Student: The target is an adhesin from Oxalicibacterium: MFKYLMAIPASLALLATMPAQASDITVICNVQQTTDGKPQASFKRRYEIDLEPRYFKTSVDTGKGFLGEQEGFPQDINASRIVFVDDGEIMQYYDRSNGEYFYQDVSANIEATGTCTEKTAAPKPDAVKPLPARE

The starting binder is a nanobody, numbered sequentially: QVQLVESGGGLVQAGGSLRLSCAASGSTFNIYLSGWYRQAPGKQRELVAAIASNGGTNYADSVKGRFTLSRDNAKNTVYLQMNSLKPEDTAVYYCNVKDRNDYWGQGTQVTVSS

Predicted structure:
Amino acid sequence: MFKYLMAIPASLALLATMPAQASDITVICNVQQTTDGKPQASFKRRYEIDLEPRYFKTSVDTGKGFLGEQEGFPQDINASRIVFVDDGEIMQYYDRSNGEYFYQDVSANIEATGTCTEKTAAPKPDAVKPLPARE
Amino acid sequence: QVQLVESGGGLVQAGGSLRLSCAASGSTFNIYLSGWYRQAPGKQRELVAAIASNGGTNYADSVKGRFTLSRDNAKNTVYLQMNSLKPEDTAVYYCNVKDRNDYWGQGTQVTVSS
């Protein structure tokens, strides 16, 4: 798959898995999509985001739980936005300053917007660092 | 859990090449992200390259085009091919993998002489 995310989920069957350990940021967005200006059914999108190194998982809930997990690396993380894709055809971001989700696929004439709820994990314990040099 | 064994560091002249290896053992099937960090004297540790379980890669801008990260799933090993090495690449290189926790190698020294 050449692009990180589709606006509409492609697959539906997942095995139940054990709960993942909390990511740095978990975001759940209520998303409204239009295709050729015509409203599509709304859905929820979840992101589980690590800031360093930058990394994310995303999944979609259309009424039967979050499914279709995909992963990738955000193109950019700046003061207000986590930009998942910006390649001139696809723009996709979450704006932490206002809780906004945005997606646009220019060639497919798809746009999606949404409002999101963010949960930030408690600071993780420091990773085990390499042992210091011996005395 | 997960244990890492790094190899392949050493001394090399500028313009040369090295290949780092990181073999993972233990409970490795839940690893979702593997890669390399480096730390030069007096500097903070920085990401060099990471590879996700779907094969997608992320490179630091300073190494794009010169370094290639790859993975051999049969051996649970990631490789960092470092070409066109510069003195600025001199650092201790650490393997890192994630499965919900961070696991780190002990580091391997890379020294690039002018």
């Amino acid at each position: 798959m050449f692009k990180y995310l589709m606006a509409i989920p492609a697959s539906l069957a997942l095995l139940a898995t054990m709960p993942a350990q909390a990511s740095d940021i978990t975001v759940i967005c209520n998303v409204q999509q239009t295709t050729d200006g015509k409203p599509q059914a709304s859905f929820k999108r979840r992101y589980e985001i690590d800031l360093e190194p930058r990394y994310f998982k995303t999944s979609v809930d259309t009424g039967k739980g979050f499914l279709g997990e995909q992963e990738g690396f955000p193109q950019d993380i700046n003061a207000s936005r986590i930009v998942f894709v910006d390649d001139g055809e696809i723009m996709q971001y979450y704006d932490r300053s206002n809780g906004e989700y945005f997606y646009q696929d220019v060639s497919a004439n798809i746009e999606a917007t949404g409002t999101c709820t963010e949960k930030t994990a408690a600071p993780k314990p420091d990773a085990v660092k390499p042992l210091p040099a011996r005395e | 859990q997960v244990q890492l064994v790094e190899s392949g560091g050493g001394l090399v002249q500028a313009g040369g090449s090295l290949r780092l290896s990181c073999a993972a053992s233990g409970s490795t099937f839940n690893i979702y992200l593997s890669g390399w960090y480096r730390q030069a004297p007096g500097k903070q540790r920085e990401l060099v390259a990471a590879i996700a379980s779907n094969g997608g890669t992320n490179y630091a801008d300073s190494v794009k085009g010169r370094f290639t990260l790859s993975r051999d799933n049969a051996k649970n090993t990631v490789y960092l091919q470092m070409n066109s090495l510069k003195p600025e690449d001199t650092a201790v290189y650490y393997c890192n993998v994630k499965d919900r926790n961070d696991y780190w190698g002990q580091g391997t020294q890379v020294t690039v002489s002018s």

Tutor: None of these binders has been made or tested, so all structures and binding effects are predictions.

Student: What comes of changing the binder's asparagine 58 to tyrosine and aspartate 102 to phenylalanine?

Tutor: The candidate ranks worse than the template, our best design so far. Asn58 in CDR2 rests against the target's Phe73, while Asp102 in CDR3 has no stable partner. With both aromatics, no reliable pose emerges, and neither can be singled out.

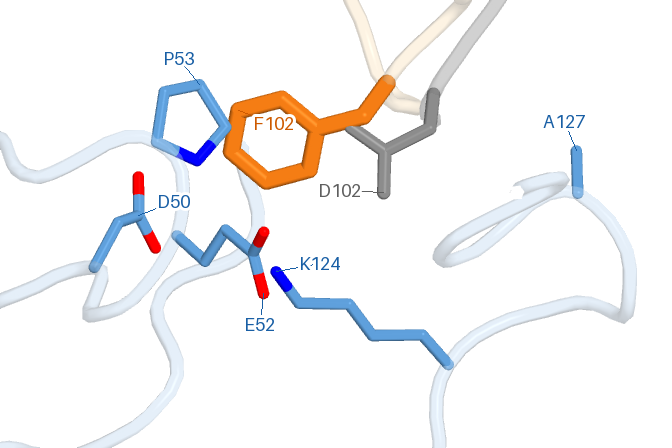
Aspartate 102 to phenylalanine near target Glu52, Pro53 and Lys124, with the old side chain gray, the new orange and target residues blue. Each close-up shows one of several predicted models, with close polar atoms joined by dashes; the description keeps to bonds found in a majority of the models.

Student: And arginine 100 to threonine, in CDR3?

Tutor: Predicted affinity is essentially unchanged. Arg100 only grazes the target's Pro19 and Gln21. Threonine settles against Pro19 as the pose shifts, without evident benefit.

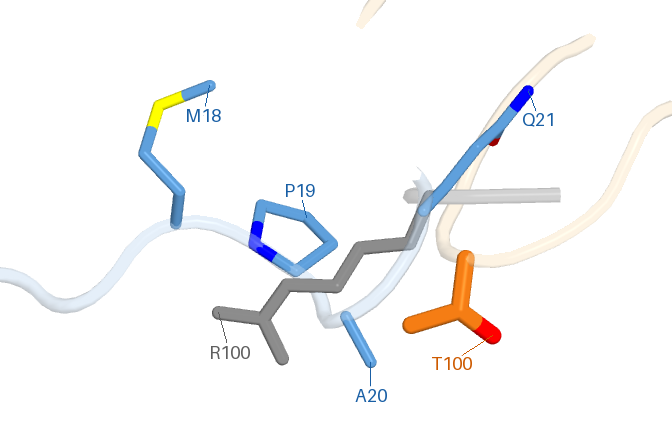
Arginine 100 to threonine beside target Pro19, Ala20 and Gln21.

Student: What about arginine 100 to glycine?

Tutor: It ranks level with the template. Glycine brushes the target's Ala20 and Gln21, and in a shifted pose the binder's Leu33 reaches target Pro53. The arginine side chain appears dispensable.

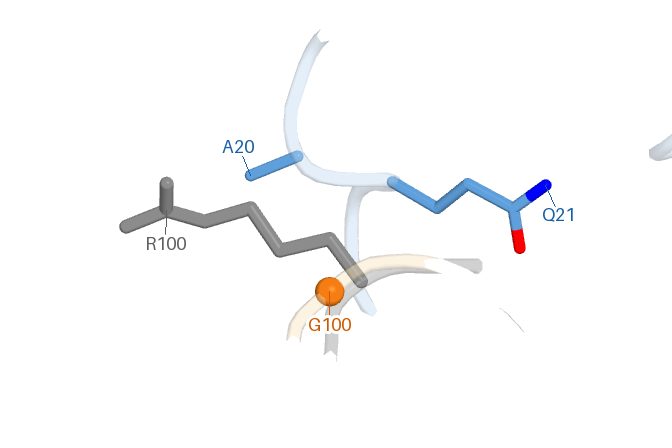
Arginine 100 to glycine near target Ala20 and Gln21, with the old binder overlaid on the new pose.

Student: How does alanine 52 to isoleucine fare, in CDR2?

Tutor: Predicted binding is weaker. Ala52 fits against the target's Glu71 and Phe73, whereas isoleucine leaves the pose uncertain. There may be little room beyond a methyl group.

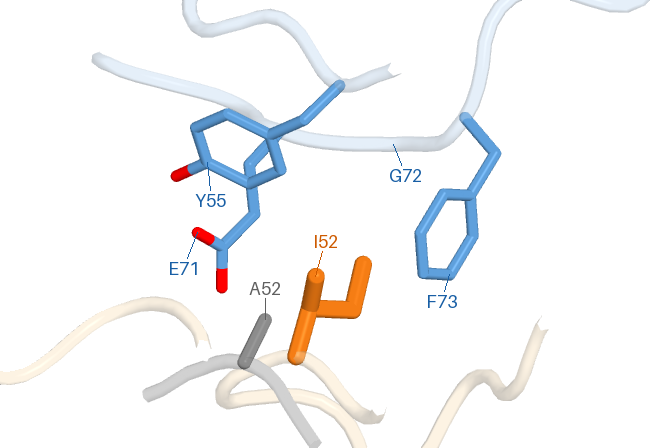
Alanine 52 to isoleucine among target Tyr55, Glu71 and Phe73.

Student: Glycine 56 to aspartate, in the same loop?

Tutor: Predicted affinity holds steady. Gly56 hardly reaches the target's Phe73, while aspartate leans on it in a shifted pose. A carboxylate is probably too polar to profit from that ring.

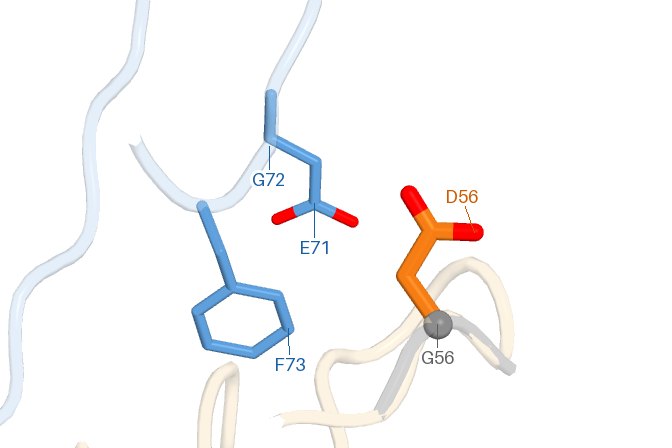
Glycine 56 to aspartate near target Glu71 and Phe73, with the old binder overlaid on the new pose.

Student: Suppose we pair leucine 33 to alanine with asparagine 58 to arginine?

Tutor: That is predicted to destabilize the complex. Leu33 in CDR1 lies against the target's Tyr55 and Phe73, and Asn58 also meets Phe73. The candidate has no dependable pose. Lost hydrophobic surface, or a positive charge near target Arg54, could be responsible.

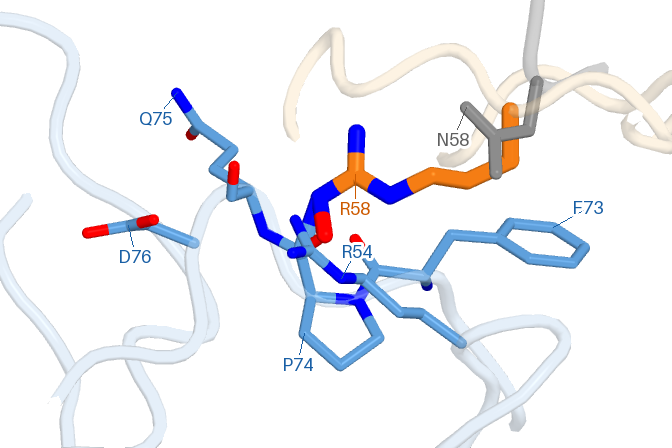
Asparagine 58 to arginine near target Arg54, Phe73 and Asp76.

Student: What does alanine 52 to lysine do?

Tutor: Predicted affinity falls. Lysine could in principle pair with the target's Glu71, but alanine's fit against Glu71 and Phe73 gives way to an uncertain pose. Crowding is again plausible.

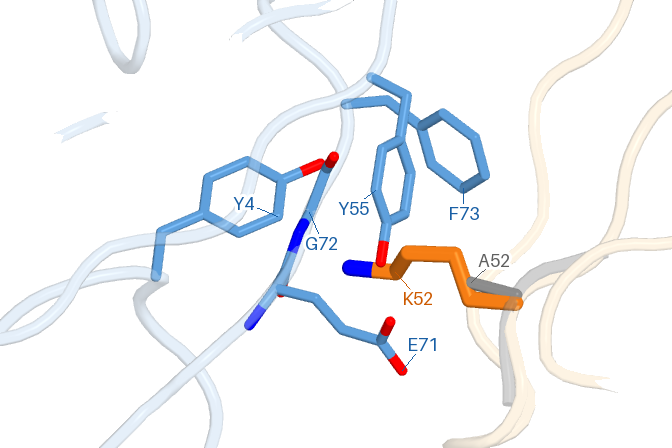
Alanine 52 to lysine near target Tyr55, Glu71 and Phe73, with the candidate overlaid on the earlier pose.

Student: And glycine 56 to phenylalanine with arginine 100 to leucine?

Tutor: The pair ranks worse, with no trustworthy pose. The original residues only skim the target, Gly56 at Phe73 and Arg100 at Pro19 and Gln21, so those contacts don't explain the decline.

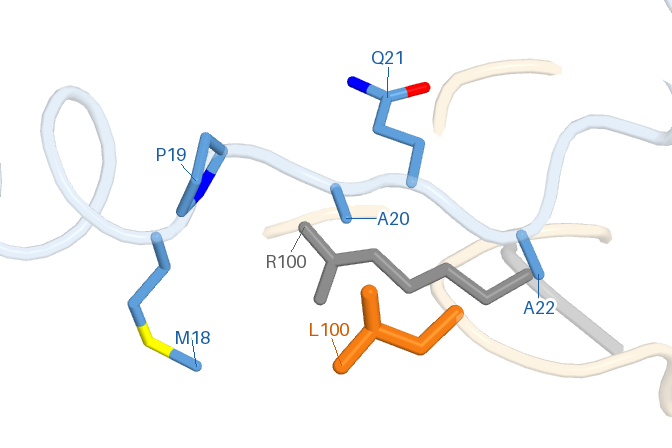
Arginine 100 to leucine beside target Pro19, Gln21 and Ala22.

Student: What about glycine 56 to leucine?

Tutor: Predicted affinity rises, and this becomes the template. Leucine lies against the target's Phe73, which glycine scarcely reached. Aspartate touched it too without gain, so a nonpolar contact probably matters. The pose also shifts: binder Leu33 meets target Pro53, binder Tyr37 hydrogen-bonds to target Glu52, and binder Ser53 loses its backbone hydrogen bond to target Glu71.

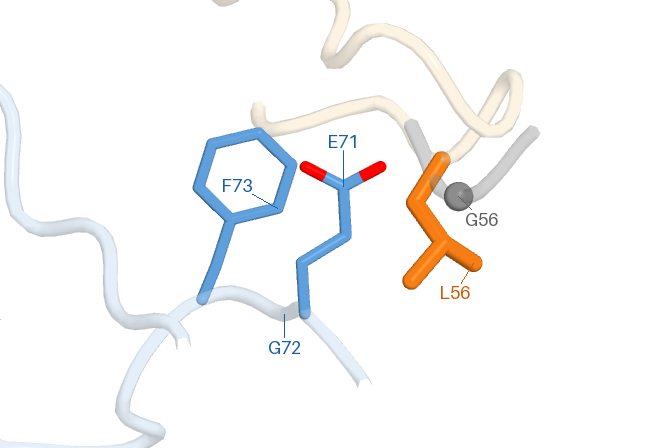
Glycine 56 to leucine beside target Glu71, Gly72 and Phe73.

Student: How about tyrosine 32 to isoleucine with asparagine 58 to tryptophan?

Tutor: Predicted binding is far weaker, and the pose becomes unreliable. Tyr32 in CDR1 hydrogen-bonds to the target's Asp50 and rests on Tyr55, and isoleucine has neither hydroxyl nor ring. Tryptophan also adds bulk where Asn58 met target Phe73. Either replacement could be costly.

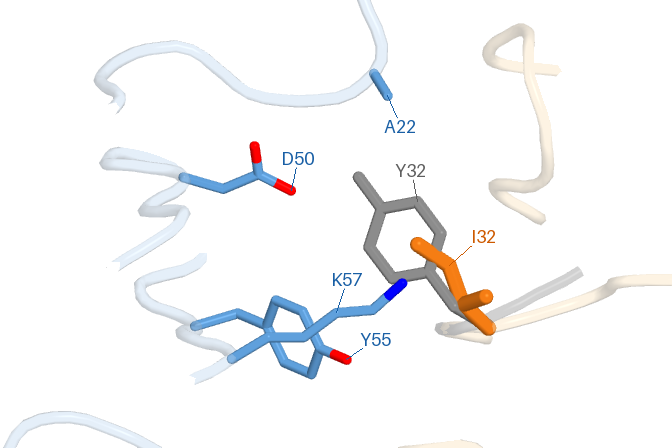
Tyrosine 32 to isoleucine near target Asp50 and Tyr55, with the candidate overlaid on the earlier pose.

Student: Aspartate 99 to threonine, in CDR3?

Tutor: It ranks about the same. A glancing contact moves from the target's Ala22 to Gln21. The binder's Ala52 and Ser53 regain contact with target Glu71, but binder Tyr37 loses its hydrogen bond to target Glu52, perhaps an even trade.

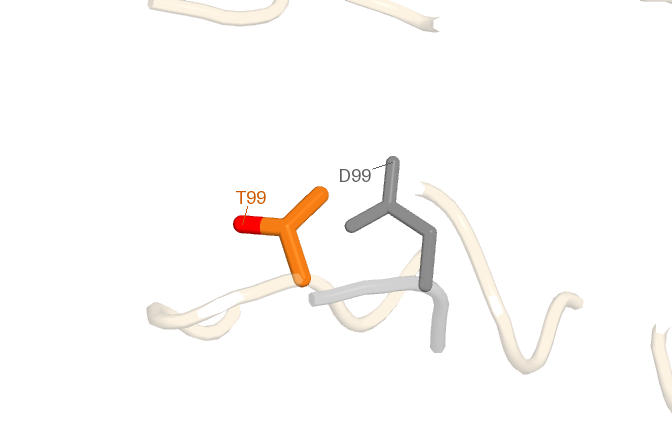
Aspartate 99 to threonine, with no target residue close enough to draw.

Student: And asparagine 58 to leucine?

Tutor: This candidate is predicted to bind far more tightly and becomes the template, keeping Leu56. Leucine retains asparagine's contact with the target's Phe73 and adds Arg54. It likely suits both the ring and the nonpolar stretch of arginine's side chain better than an amide does.

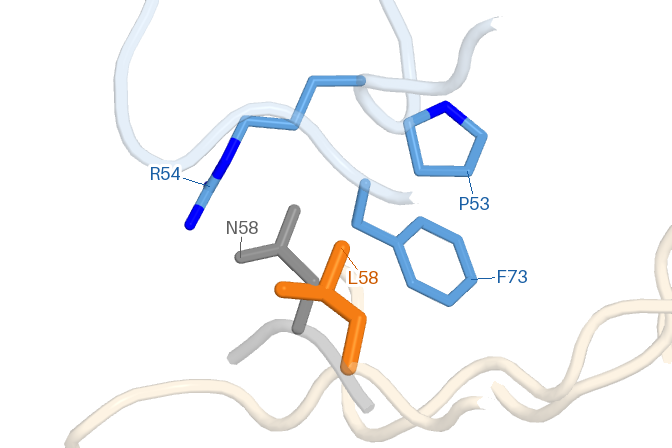
Asparagine 58 to leucine beside target Pro53, Arg54 and Phe73.

Student: What follows from alanine 52 to asparagine with arginine 100 to isoleucine?

Tutor: Predicted affinity falls. Position 52 trades the target's Phe73 for contact and a hydrogen bond with Tyr55, and position 100 moves from grazing target Ala20 to resting on Ala22. Binder Tyr37 meets target Glu52, but binder Asn54 loses its whole hold on target Glu71. That loss may outweigh the gains, though neither replacement is isolated.

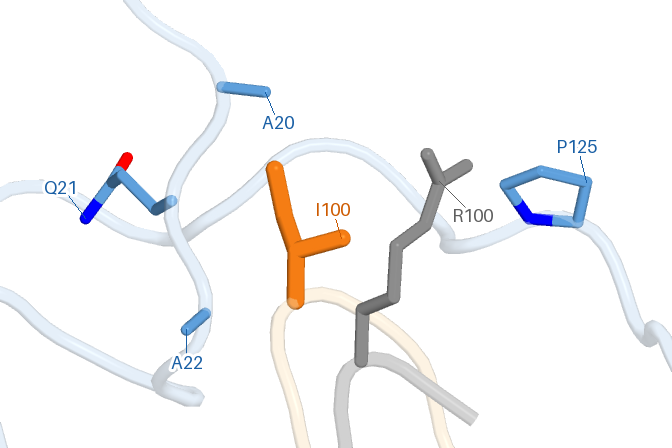
Arginine 100 to isoleucine near target Ala20, Gln21 and Ala22.

Student: Leucine 58 to isoleucine?

Tutor: It ranks worse. Both isomers touch the target's Arg54 and Phe73, so the contacts give no explanation. Branching closer to the backbone may fit less comfortably.

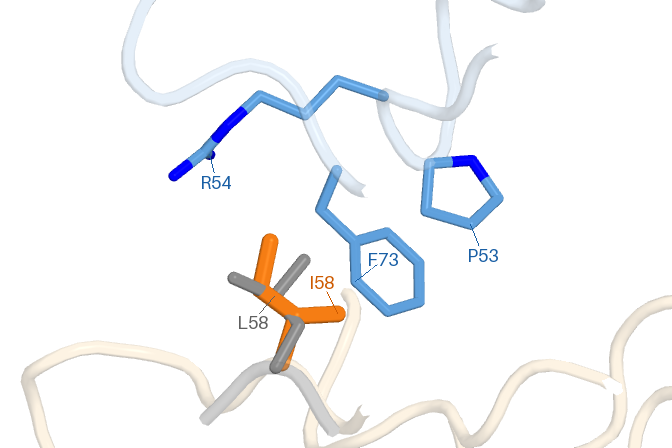
Leucine 58 to isoleucine beside target Arg54 and Phe73.

Student: And asparagine 54 to methionine together with leucine 58 to isoleucine?

Tutor: Predicted binding is much weaker. Ile58 keeps the same partners. Met54 in CDR2 still touches the target's Glu71 and bonds to it through the binder's backbone, but cannot make asparagine's side-chain hydrogen bond to Glu71's backbone. Since isoleucine alone costs less, that bond probably matters.

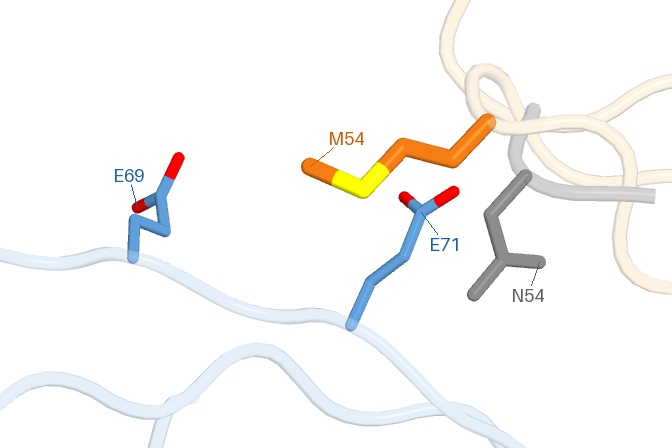
Asparagine 54 to methionine near target Glu69 and Glu71.

Student: What about leucine 58 to tyrosine?

Tutor: It ranks far worse. Leucine's fit against the target's Arg54 and Phe73 gives way to no credible pose. The ring may be too large, consistent with the earlier pairs carrying tyrosine or tryptophan here.

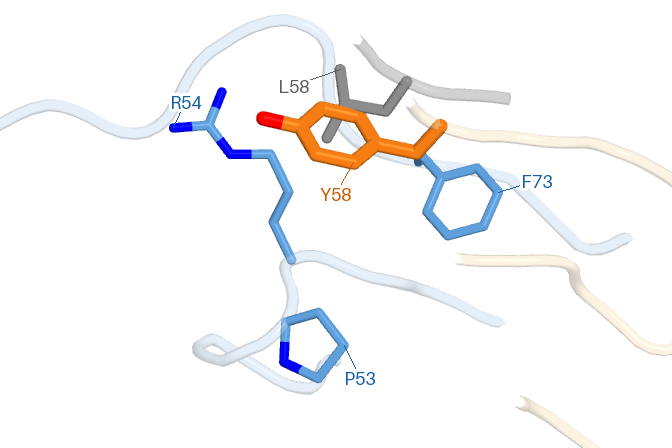
Leucine 58 to tyrosine near target Pro53, Arg54 and Phe73.

Student: And asparagine 101 to methionine with aspartate 102 to asparagine, in CDR3?

Tutor: The pair is predicted to stabilize the complex and becomes the template. Asn101 touched the target's Val128, whereas methionine lies against Pro125 and Ala127. Asp102 only skimmed target residues 127 to 129. Asparagine contacts Lys124 and Asp126, hydrogen-bonds to Lys124's backbone, and pairs backbone to backbone with Pro125 and Ala127.

The binder's Tyr32 and Asp99 also gain hydrogen bonds to target Lys124, and binder Tyr103 meets target Ala127. A nonpolar residue by the proline and one less negative charge near target Asp126 may help this loop dock, but the credit can't be divided.

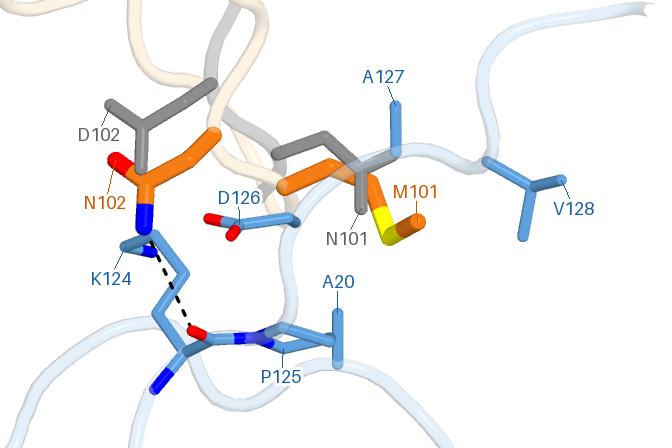
Asparagine 101 to methionine and aspartate 102 to asparagine along target Lys124 to Val128.

Student: Which design is best overall?

Tutor: That last candidate, carrying Leu56, Leu58, Met101 and Asn102. It ranks far better than the start, with a confidently predicted interface: QVQLVESGGGLVQAGGSLRLSCAASGSTFNIYLSGWYRQAPGKQRELVAAIASNGLTLYADSVKGRFTLSRDNAKNTVYLQMNSLKPEDTAVYYCNVKDRMNYWGQGTQVTVSS

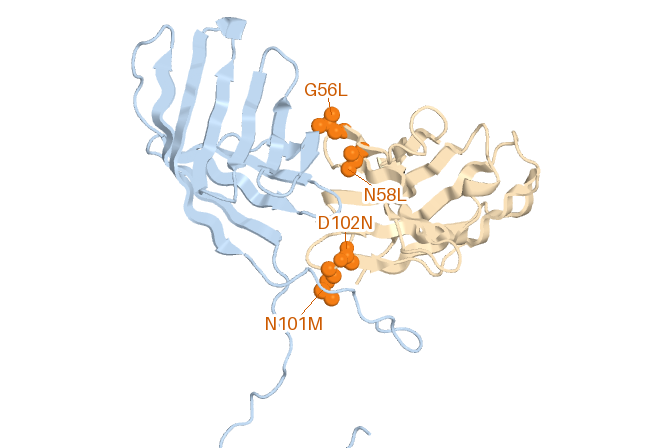
The whole final complex, with the target pale blue, the binder pale orange and the changed side chains as orange spheres.

Student: So what does this target want from a binder?

Tutor: The predictions favor medium-sized nonpolar side chains around the target's Phe73: leucines at binder positions 33, 56 and especially 58, with a small alanine at 52. The binder's Leu33, Leu47 and Lys98 cover target Pro53.

For polar anchors, they favor keeping binder Tyr32 against target Asp50 and Lys124, and binder Ser53 and Asn54 against target Glu71. In CDR3, Met101 and Asn102 together suit the target's loop from Lys124 to Ala127, where the binder's Trp104 also hydrogen-bonds to Asp126. Single replacements at binder positions 99 and 100 make little difference.

They argue against enlarging binder residue 52, putting isoleucine or an aromatic ring at 58, and giving up the amide at 54.